The target was NADH dehydrogenase from Euzebya, possibly a single domain of it.

Target sequence: MFRRRDPKTDVIRRLPAFADQSTRRVADASKVLDLVTVEAGHTLLTQGDLGHEFYLVVEGRARVERDGQVIAHISDGAVIGEMALVGAGRRNATVVAETEMVLATSTRPYFAGLVAEFPGFGRQVRQASEARTAVPA

Starting antibody Fv: VH: EVQLVESGGGLVQPGGSLRLSCAASGFTISFSGMSWVRQAPGKGLEWVSVIGLRGSTYYADSVKGRFTISRHNSKNTLYLQMNSLRAEDTAVYYCARAGLRFDVWGQGTTVTVSS VL: DIVMTQSPSFLSASVGDRVTITCRASQGIGYNLAWYQQKPGKAPKLLIYAADTLQSGVPSRFSGSGSGTEFTLTISSLQPEDFATYYCQQKDVDYIYTFGQGTKLEIK

Predicted complex (target, then binder):
């Protein structure tokens, strides 16, 4: 049995969310994820907007701003935009690319399924949420 | 099936130059980060440089300005150009598939900088 | 740069022992911590990444824990093949990687 080589699947399997999954399972995740590249200065999320998409950082660095102040820097392996999708909420921060970034992205209809079906993705969402909700008032 | 093989090490005088190569098989190097890590005799691991899948490069302070990481995607090969070599650059040089984890390593190539 | 400090630097233990190795980061690194095993004359081998995730093919007697600044590698029942040097590694947001100084685990 021969499998067609898929550059997207090869990149996505490197993410911690999918690293211990079979090739078939990673290919399934790849069907609902897109790889995108954004330039430095691109705004990924705007504080106050309704949440529709999330991102997994494959490569690059971004800053996180809340109320006009930089509150964090994030890089490879981070999940972005998950908090609005775990609920029906609005973005609680603005996220801006500081470098060119490679991202895996998907949308609200697929988010819950990815969390349920991929324990590594669920762990990353939980870890990211813990880091962000632990920020002092 | 996934393999990295370094080559190009050897004896070189201080101030000299050397280019290391790392041939990859079983995966495409442009779909991940790639890194060089060195280990001086009897010492620990020291990270040297990384190149990202989109070509961004980063260096340890100890080699910045003297070493250049690069790759040739169609040859599936990673390189380290080392200029202005010093005695403290003497080490085994490993290439590795990089990122948040270095999960594939070569067996290393030895660089000796000595008069 | 973020400094990674391992303790102990040297450990003597017997087959069957539970062994714990600690790695402390000079500033918070979240979960961005990996553990490597290296035997003399060989390349390092990845054991644990993302602080607590076992690399495929690594025996389940290895486990990792921690976040922020303190991390632990545990070997639940030491085997003869586990005598090696162990390194922790972090990556920061500026793509600087640093290794701990290593912990040499020797047979008692």
């Amino acid at each position: 049995m021969f499998r067609r080589r898929d550059p997207k699947t090869d990149v996505i399997r490197r993410l911690p969310a999918f690293a211990d999954q079979s090739t078939r399972r990673v290919a399934d995740a790849s069907k609902v994820l897109d790889l995108v590249t954004v330039e430095a200065g691109h705004t990924l999320l705007t504080q106050g907007d309704l949440g529709h998409e999330f991102y997994l950082v494959v490569e690059g660095r971004a800053r996180v701003e809340r109320d006009g102040q930089v509150i964090a820097h994030i890089s490879d392996g981070a999940v972005i935009g998950e908090m609005a999708l775990v609920g029906a909420g609005r973005r609680n921060a603005t996220v801006v690319a500081e470098t060119e970034m490679v991202l895996a992205t998907s949308t609200r209809p697929y988010f819950a399924g990815l969390v349920a079906e991929f324990p590594g993705f669920g762990r990353q969402v939980r870890q990211a949420s813990e880091a962000r909700t632990a920020v002092p008032a | 099936e996934v393999q990295l093989v370094e080559s190009g090490g050897g004896l070189v005088q201080p101030g000299g130059s050397l280019r290391l190569s790392c041939a990859a098989s079983g995966f495409t190097i442009s779909f991940s980060g790639m890194s060089w890590v060195r280990q001086a005799p009897g010492k620990g691991l020291e990270w040297v440089s990384v190149i990202g899948l989109r070509g961004s490069t980063y260096y340890a302070d100890s080699v910045k300005g003297r070493f250049t990481i690069s790759r040739h995607n169609s040859k599936n090969t990673l390189y380290l150009q080392m200029n202005s070599l010093r005695a403290e650059d003497t080490a085994v040089y490993y290439c590795a598939r990089a990122g948040l984890r270095f999960d594939v390593w070569g067996q290393g190539t030895t660089v000796t900088v000595s008069s | 740069d973020i400094v990674m400090t391992q303790s102990p630097s040297f450990l003597s233990a017997s087959v069957g022992d539970r062994v714990t190795i600690t790695c402390r980061a000079s500033q918070g690194i979240g979960y961005n911590l990996a553990w490597y095993q290296q035997k003399p004359g060989k390349a390092p081998k990845l054991l644990i990444y993302a602080a607590d995730t076992l690399q495929s093919g690594v025996p389940s007697r290895f486990s990792g824990s921690g976040s922020g600044t303190e991390f632990t590698l545990t070997i639940s029942s030491l085997q003869p093949e586990d005598f090696a040097t162990y390194y922790c590694q972090q990556k920061d947001v500026d793509y600087i990687y640093t290794f701990g100084q290593g912990t040499k685990l020797e047979i008692k």

All structures and effects on binding described here were computed, and none was measured.

The first trial made heavy-chain G26D/L53K, numbered sequentially along each chain, and it scored far below the starting design. Heavy-chain G26 had only grazed target R5, but L53, in CDR-H2, had rested against target E59 and V102, with a backbone hydrogen bond to E59. A lysine near a glutamate can look attractive, yet this variant could not be placed reliably on the target, so its contacts offered no explanation.

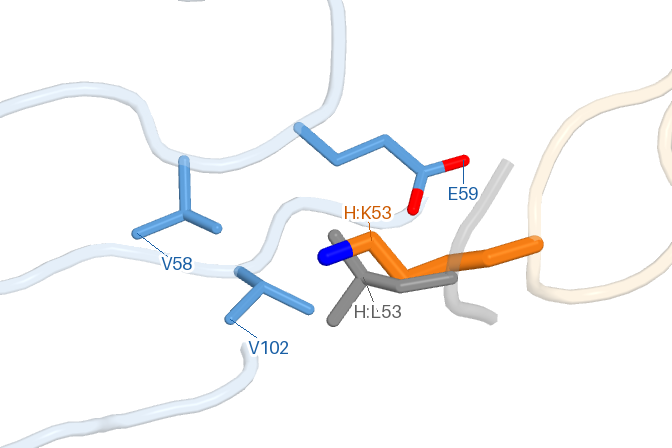
Heavy-chain L53K near target V58, E59 and V102, with the old side chain in gray, the new one in orange and target residues in blue. In every panel, a dashed line is a polar contact in that particular model; only those that persist from model to model count as bonds in the text.

With heavy-chain F27H/D103Q, in the second trial, predicted affinity decreased sharply. Heavy-chain F27 had been at the fringe, near target R5, while D103 in CDR-H3 had formed a salt bridge with target R14. No dependable complex emerged. Glutamine cannot supply that negative charge, which made D103Q the likelier culprit, although it was not tested alone.

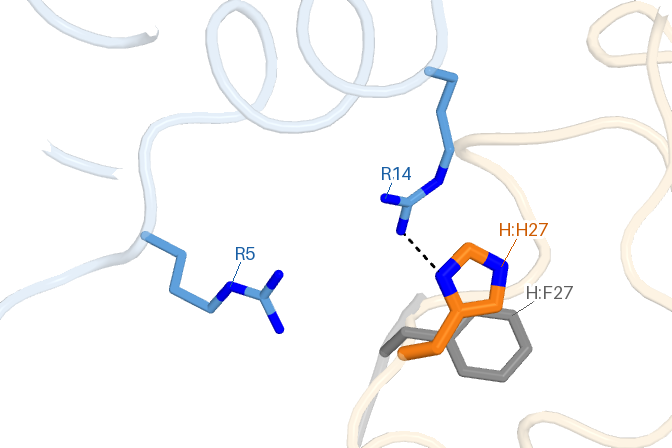
Heavy-chain F27H with target R5 and R14.

The third trial combined heavy-chain R54Y/R97K with light-chain V93I and was strongly disfavored by the calculation. Heavy-chain R54 had made a salt bridge to target E100, heavy-chain R97 had lain against the similarly charged target R14, and light-chain V93 had nestled among target R61, H73, I74 and S75. The new arrangement was uncertain. Losing the salt bridge or crowding the valine's site could each have contributed.

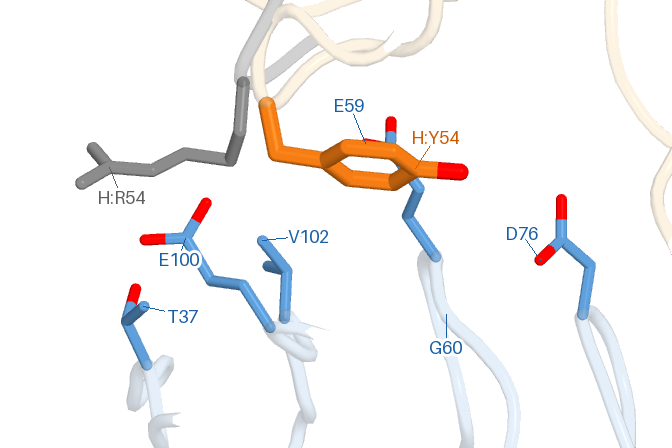
Heavy-chain R54Y, laid onto the earlier design's pose, with target T37, E59, E100 and V102.

Heavy-chain T28E/R101Q, the fourth trial, scored below the starting design. Heavy-chain T28 had hydrogen-bonded to target R5, which the glutamate hardly reached. Heavy-chain Q101 removed a positive charge from beside target R14 but found no lasting contact. Elsewhere, heavy-chain A98 lost its backbone hydrogen bond to R14, and light-chain K91 traded a hydrogen bond to target S75 for a salt bridge with D76. Any relief of repulsion apparently failed to cover the losses.

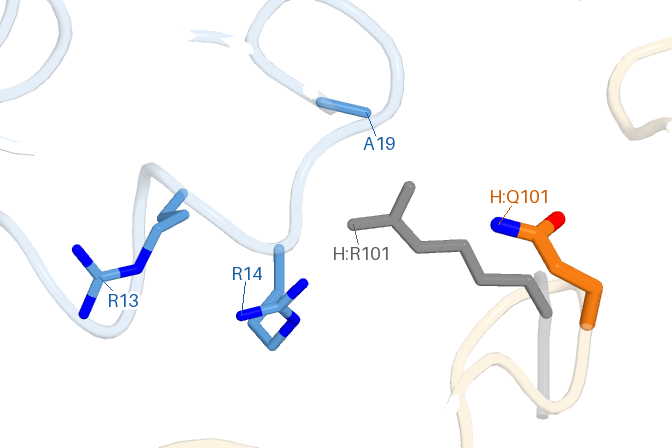
Heavy-chain R101Q with target R13, R14 and A19.

In the fifth trial, heavy-chain R101W came with light-chain L54N, and the modelled interaction got stronger. Tryptophan, like glutamine, removed the charge beside target R14, but it also settled against target P16, where heavy-chain L100 had been in contact. Light-chain L54 had merely brushed target D20, and the asparagine made no consistent contact. Aromatic rings pack well on proline, a plausible source of the gain, though the mutations were not separated. Both were carried forward in the best design so far.

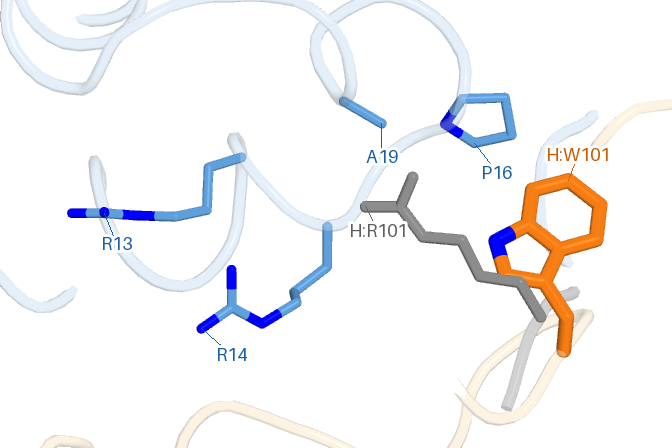
Heavy-chain R101W with target R13, R14, P16 and A19.

The sixth trial added heavy-chain L100F and light-chain V93G/D94G, a combination predicted to be very harmful. Heavy-chain L100 had leaned on target D76. In CDR-L3, light-chain V93 had filled its site by target H73, and light-chain D94 had formed a salt bridge with target R61. The variant had no reliable binding position. The glycines removed both side chains and probably loosened the loop, while phenylalanine demanded more room.

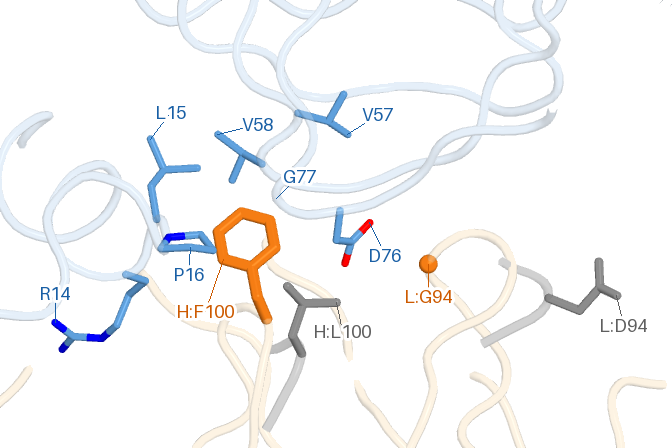
Heavy-chain L100F and light-chain D94G, with target residues including R14, P16 and D76.

Next, heavy-chain L53F with light-chain V93G scored far below the best design so far. This seventh trial put a bulky ring where leucine had met target E59, and again removed the valine that had touched target R61, H73, I74 and S75. Without a trustworthy model of the complex, crowding at one site and a gap at the other remained only possibilities.

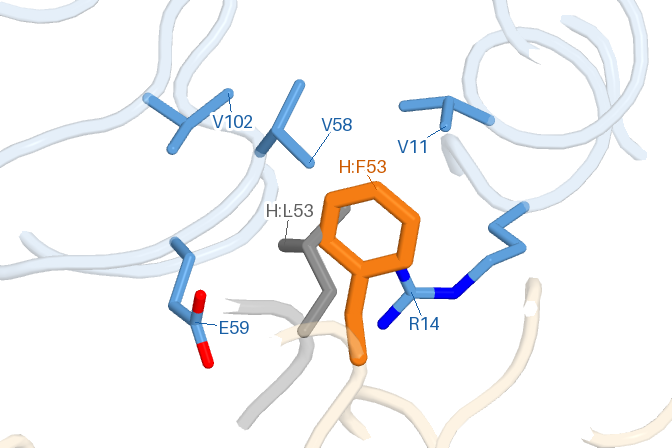
Heavy-chain L53F with target V11, R14, V58, E59 and V102.

The eighth trial tried heavy-chain L100R with light-chain D94N, and predicted affinity decreased greatly. Arginine might in principle have paired with target D76, which the leucine had touched, but no convincing complex appeared to support that idea. Asparagine kept roughly the shape of light-chain D94 while giving up the charge behind its salt bridge to target R61.

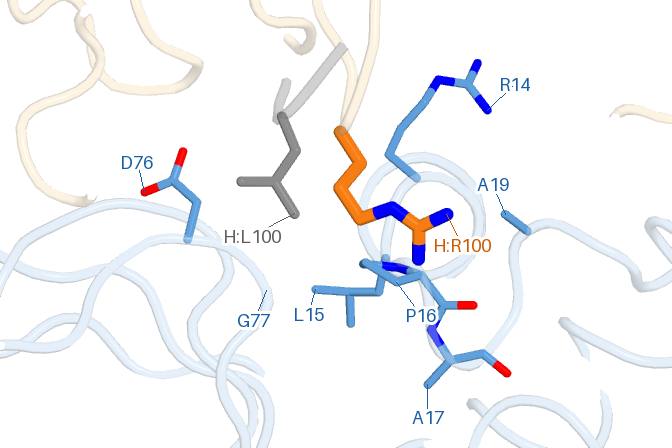
Heavy-chain L100R, laid onto the earlier design's pose, with target R14, P16, D76 and G77.

For light-chain N54L/V93S, in the ninth trial, the modelled interaction got much weaker. Neither residue at light-chain position 54 held a steady contact. Serine at 93 touched target R61 and made a backbone hydrogen bond to it, but lost the valine's contacts with target H73, I74 and S75. Light-chain K91 also lost its hydrogen bond to S75, and heavy-chain L53 its packing against target E59. This suggested that a small polar residue filled the valine's site poorly, though the reversal at 54 could also have mattered.

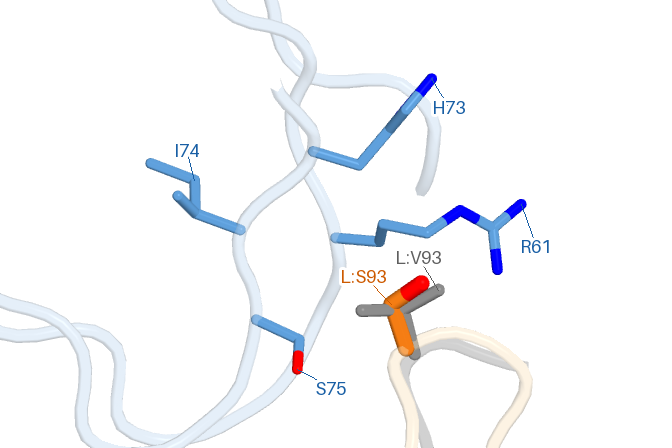
Light-chain V93S with target R61, H73, I74 and S75.

The tenth trial made heavy-chain S32D/G33Q, and the calculation favored it. These CDR-H1 positions had offered little, with serine just reaching target R14 and glycine making no regular contact. Now heavy-chain D32 lay against R14 in a salt bridge, and heavy-chain Q33 hydrogen-bonded to target E59 and D76. An acid for the arginine and an amide for the carboxylates seemed to outweigh the loss of light-chain K91's hydrogen bond to target S75 and its packing on D76. Both mutations joined the best design so far.

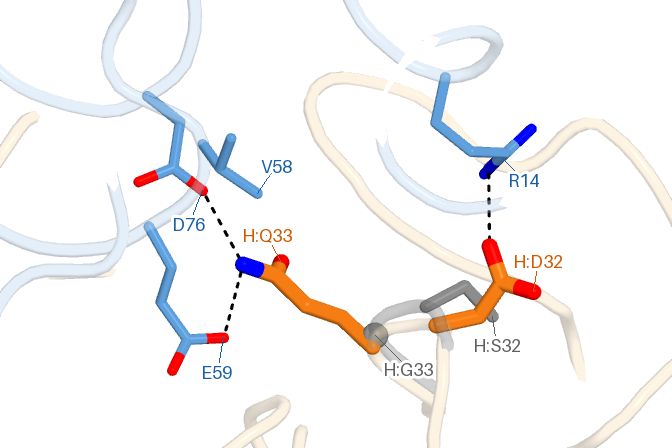
Heavy-chain S32D/G33Q with target R14, V58, E59 and D76.

Heavy-chain Q33N/L53M, the eleventh trial, scored far below that design. The shorter asparagine kept the hydrogen bond to target D76 but lost the one to E59. Methionine preserved the leucine's contacts with E59 and added target V102. Light-chain K91 regained its hydrogen bond to target S75 but lost its salt bridge with D76. Glutamine's extra reach may therefore have mattered, although a cost from the flexible methionine could not be excluded.

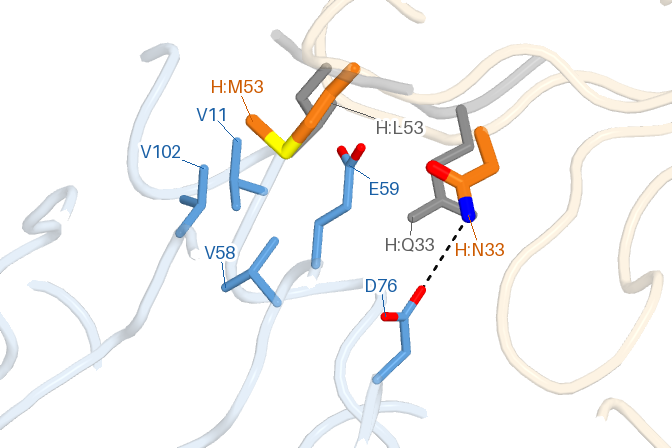
Heavy-chain Q33N/L53M with target V11, V58, E59, D76 and V102.

In the twelfth trial, heavy-chain R97Y/A98G came with light-chain T53N, and predicted affinity increased. Tyrosine lay against target R14 as arginine had, without the opposing positive charge. Heavy-chain position 98 only skimmed R14 before and after, and light-chain N53 lost the threonine's hydrogen bond to target R123. Heavy-chain F31 gained contact with target V11, while heavy-chain R54 lost a backbone hydrogen bond to target E59. Reduced repulsion was a reasonable reading, but the gain belonged to the three mutations together, and all were kept.

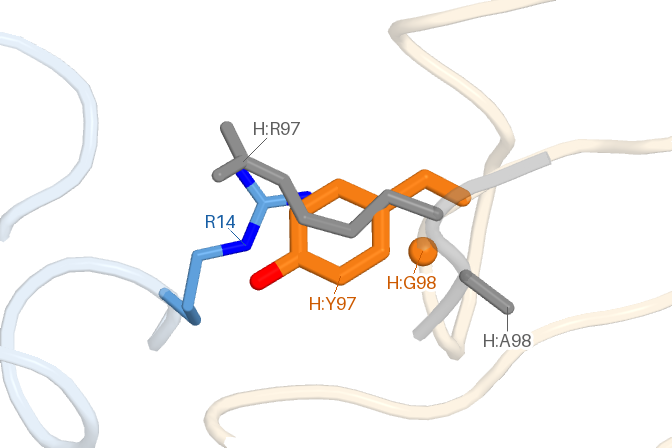
Heavy-chain R97Y/A98G with target R14.

The thirteenth trial, heavy-chain Y97D with light-chain Y95D, was predicted to be severely harmful. Heavy-chain Y97 had covered target R14. Light-chain Y95 had hydrogen-bonded to the backbone of target G60 and to target D76, against which it also packed. The variant's placement was unresolved. An aspartate near R14 looked chemically reasonable, but the one at 95 removed a well-connected ring and probably brought negative charge toward D76.

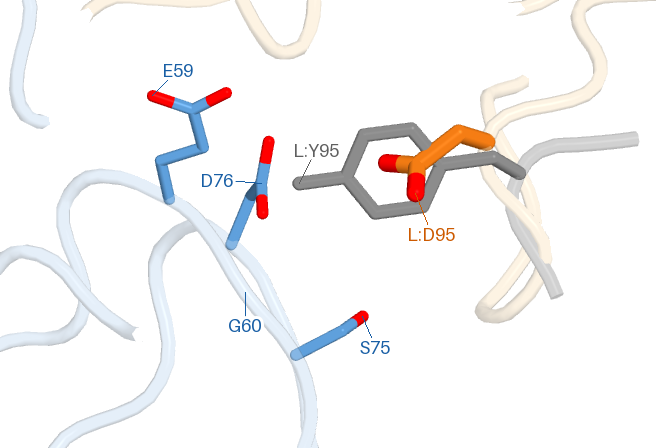
Light-chain Y95D with target E59, G60, S75 and D76.

Heavy-chain D32E with light-chain Y31R made the modelled interaction far weaker in the fourteenth trial. The longer glutamate retained the salt bridge to target R14 but no longer packed against it. In CDR-L1, tyrosine's contact with target Q127 gave way to an arginine close to target R123, a likely source of repulsion. Heavy-chain F31 and R54 also lost contact with target V11 and T37, respectively.

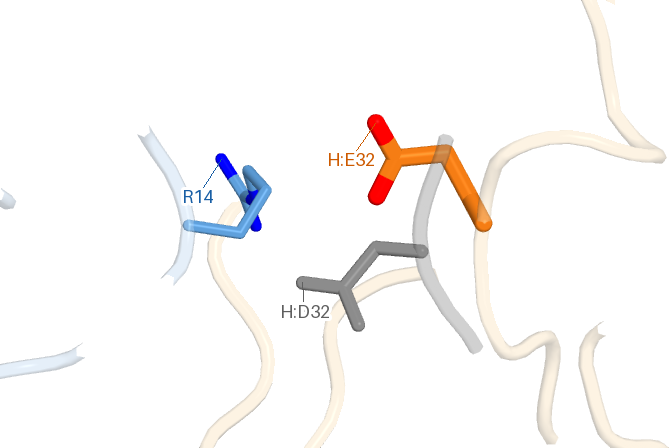
Heavy-chain D32E with target R14.

The fifteenth trial made light-chain Y31R/V93Y/D94Y and was heavily disfavored by the calculation. It replaced the tyrosine on target Q127, put a large ring in the valine's site by target H73, and removed the acid paired with target R61. No credible complex was obtained, so the blame could not be divided among them.

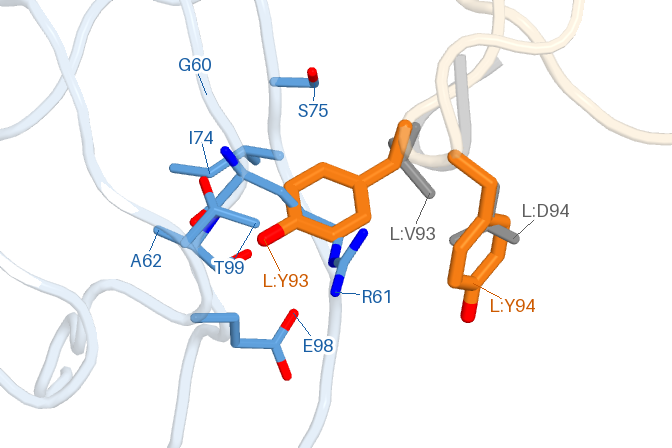
Light-chain V93Y/D94Y, laid onto the earlier design's pose, with target G60, R61, I74 and S75.

The best design overall was thus the one from the twelfth trial, carrying heavy-chain S32D/G33Q/R97Y/A98G/R101W and light-chain T53N/L54N. It scored far above the starting design, and its interface was predicted with confidence.

Final sequence: VH: EVQLVESGGGLVQPGGSLRLSCAASGFTISFDQMSWVRQAPGKGLEWVSVIGLRGSTYYADSVKGRFTISRHNSKNTLYLQMNSLRAEDTAVYYCAYGGLWFDVWGQGTTVTVSS VL: DIVMTQSPSFLSASVGDRVTITCRASQGIGYNLAWYQQKPGKAPKLLIYAADNNQSGVPSRFSGSGSGTEFTLTISSLQPEDFATYYCQQKDVDYIYTFGQGTKLEIK

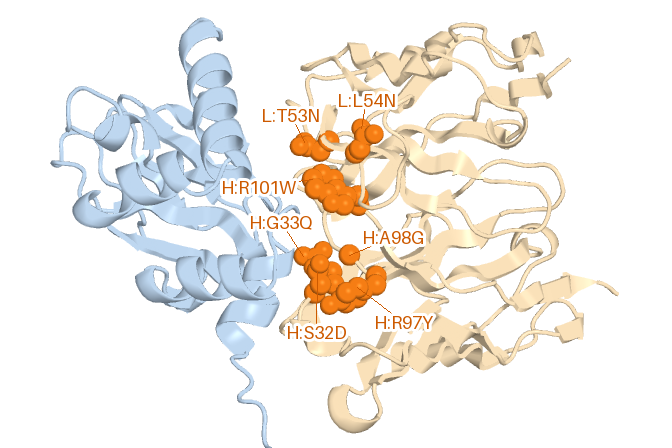
The whole final complex, with the target in pale blue, the binder in pale orange and side chains that differ from the start as orange spheres.

So what did this target want from a binder? Around target R14, the predictions favored aspartates at heavy-chain 32 and 103 and a neutral aromatic at heavy-chain 97. Nearby, heavy-chain W101 and L100 covered target P16, and heavy-chain F31 lay on target P7, D10 and V11. The target's acidic residues were met by hydrogen-bond donors and positive charges: heavy-chain Q33 spanned E59 and D76, light-chain K91 and Y95 held D76, and heavy-chain R54 paired with E100. The preferred designs also kept leucine at heavy-chain 53, tyrosine at light-chain 31, a compact valine at light-chain 93 and an acid at light-chain 94 facing target R61.

The warnings were less certain, because every trial changed several residues. Still, the predictions argued against neutralizing the salt-bridge partners, putting positive charge near target R123, shortening heavy-chain Q33 or lengthening heavy-chain D32. They also disfavored every variant that replaced heavy-chain L53, heavy-chain L100 or light-chain V93, and at that valine both larger and smaller side chains were among the changes to avoid.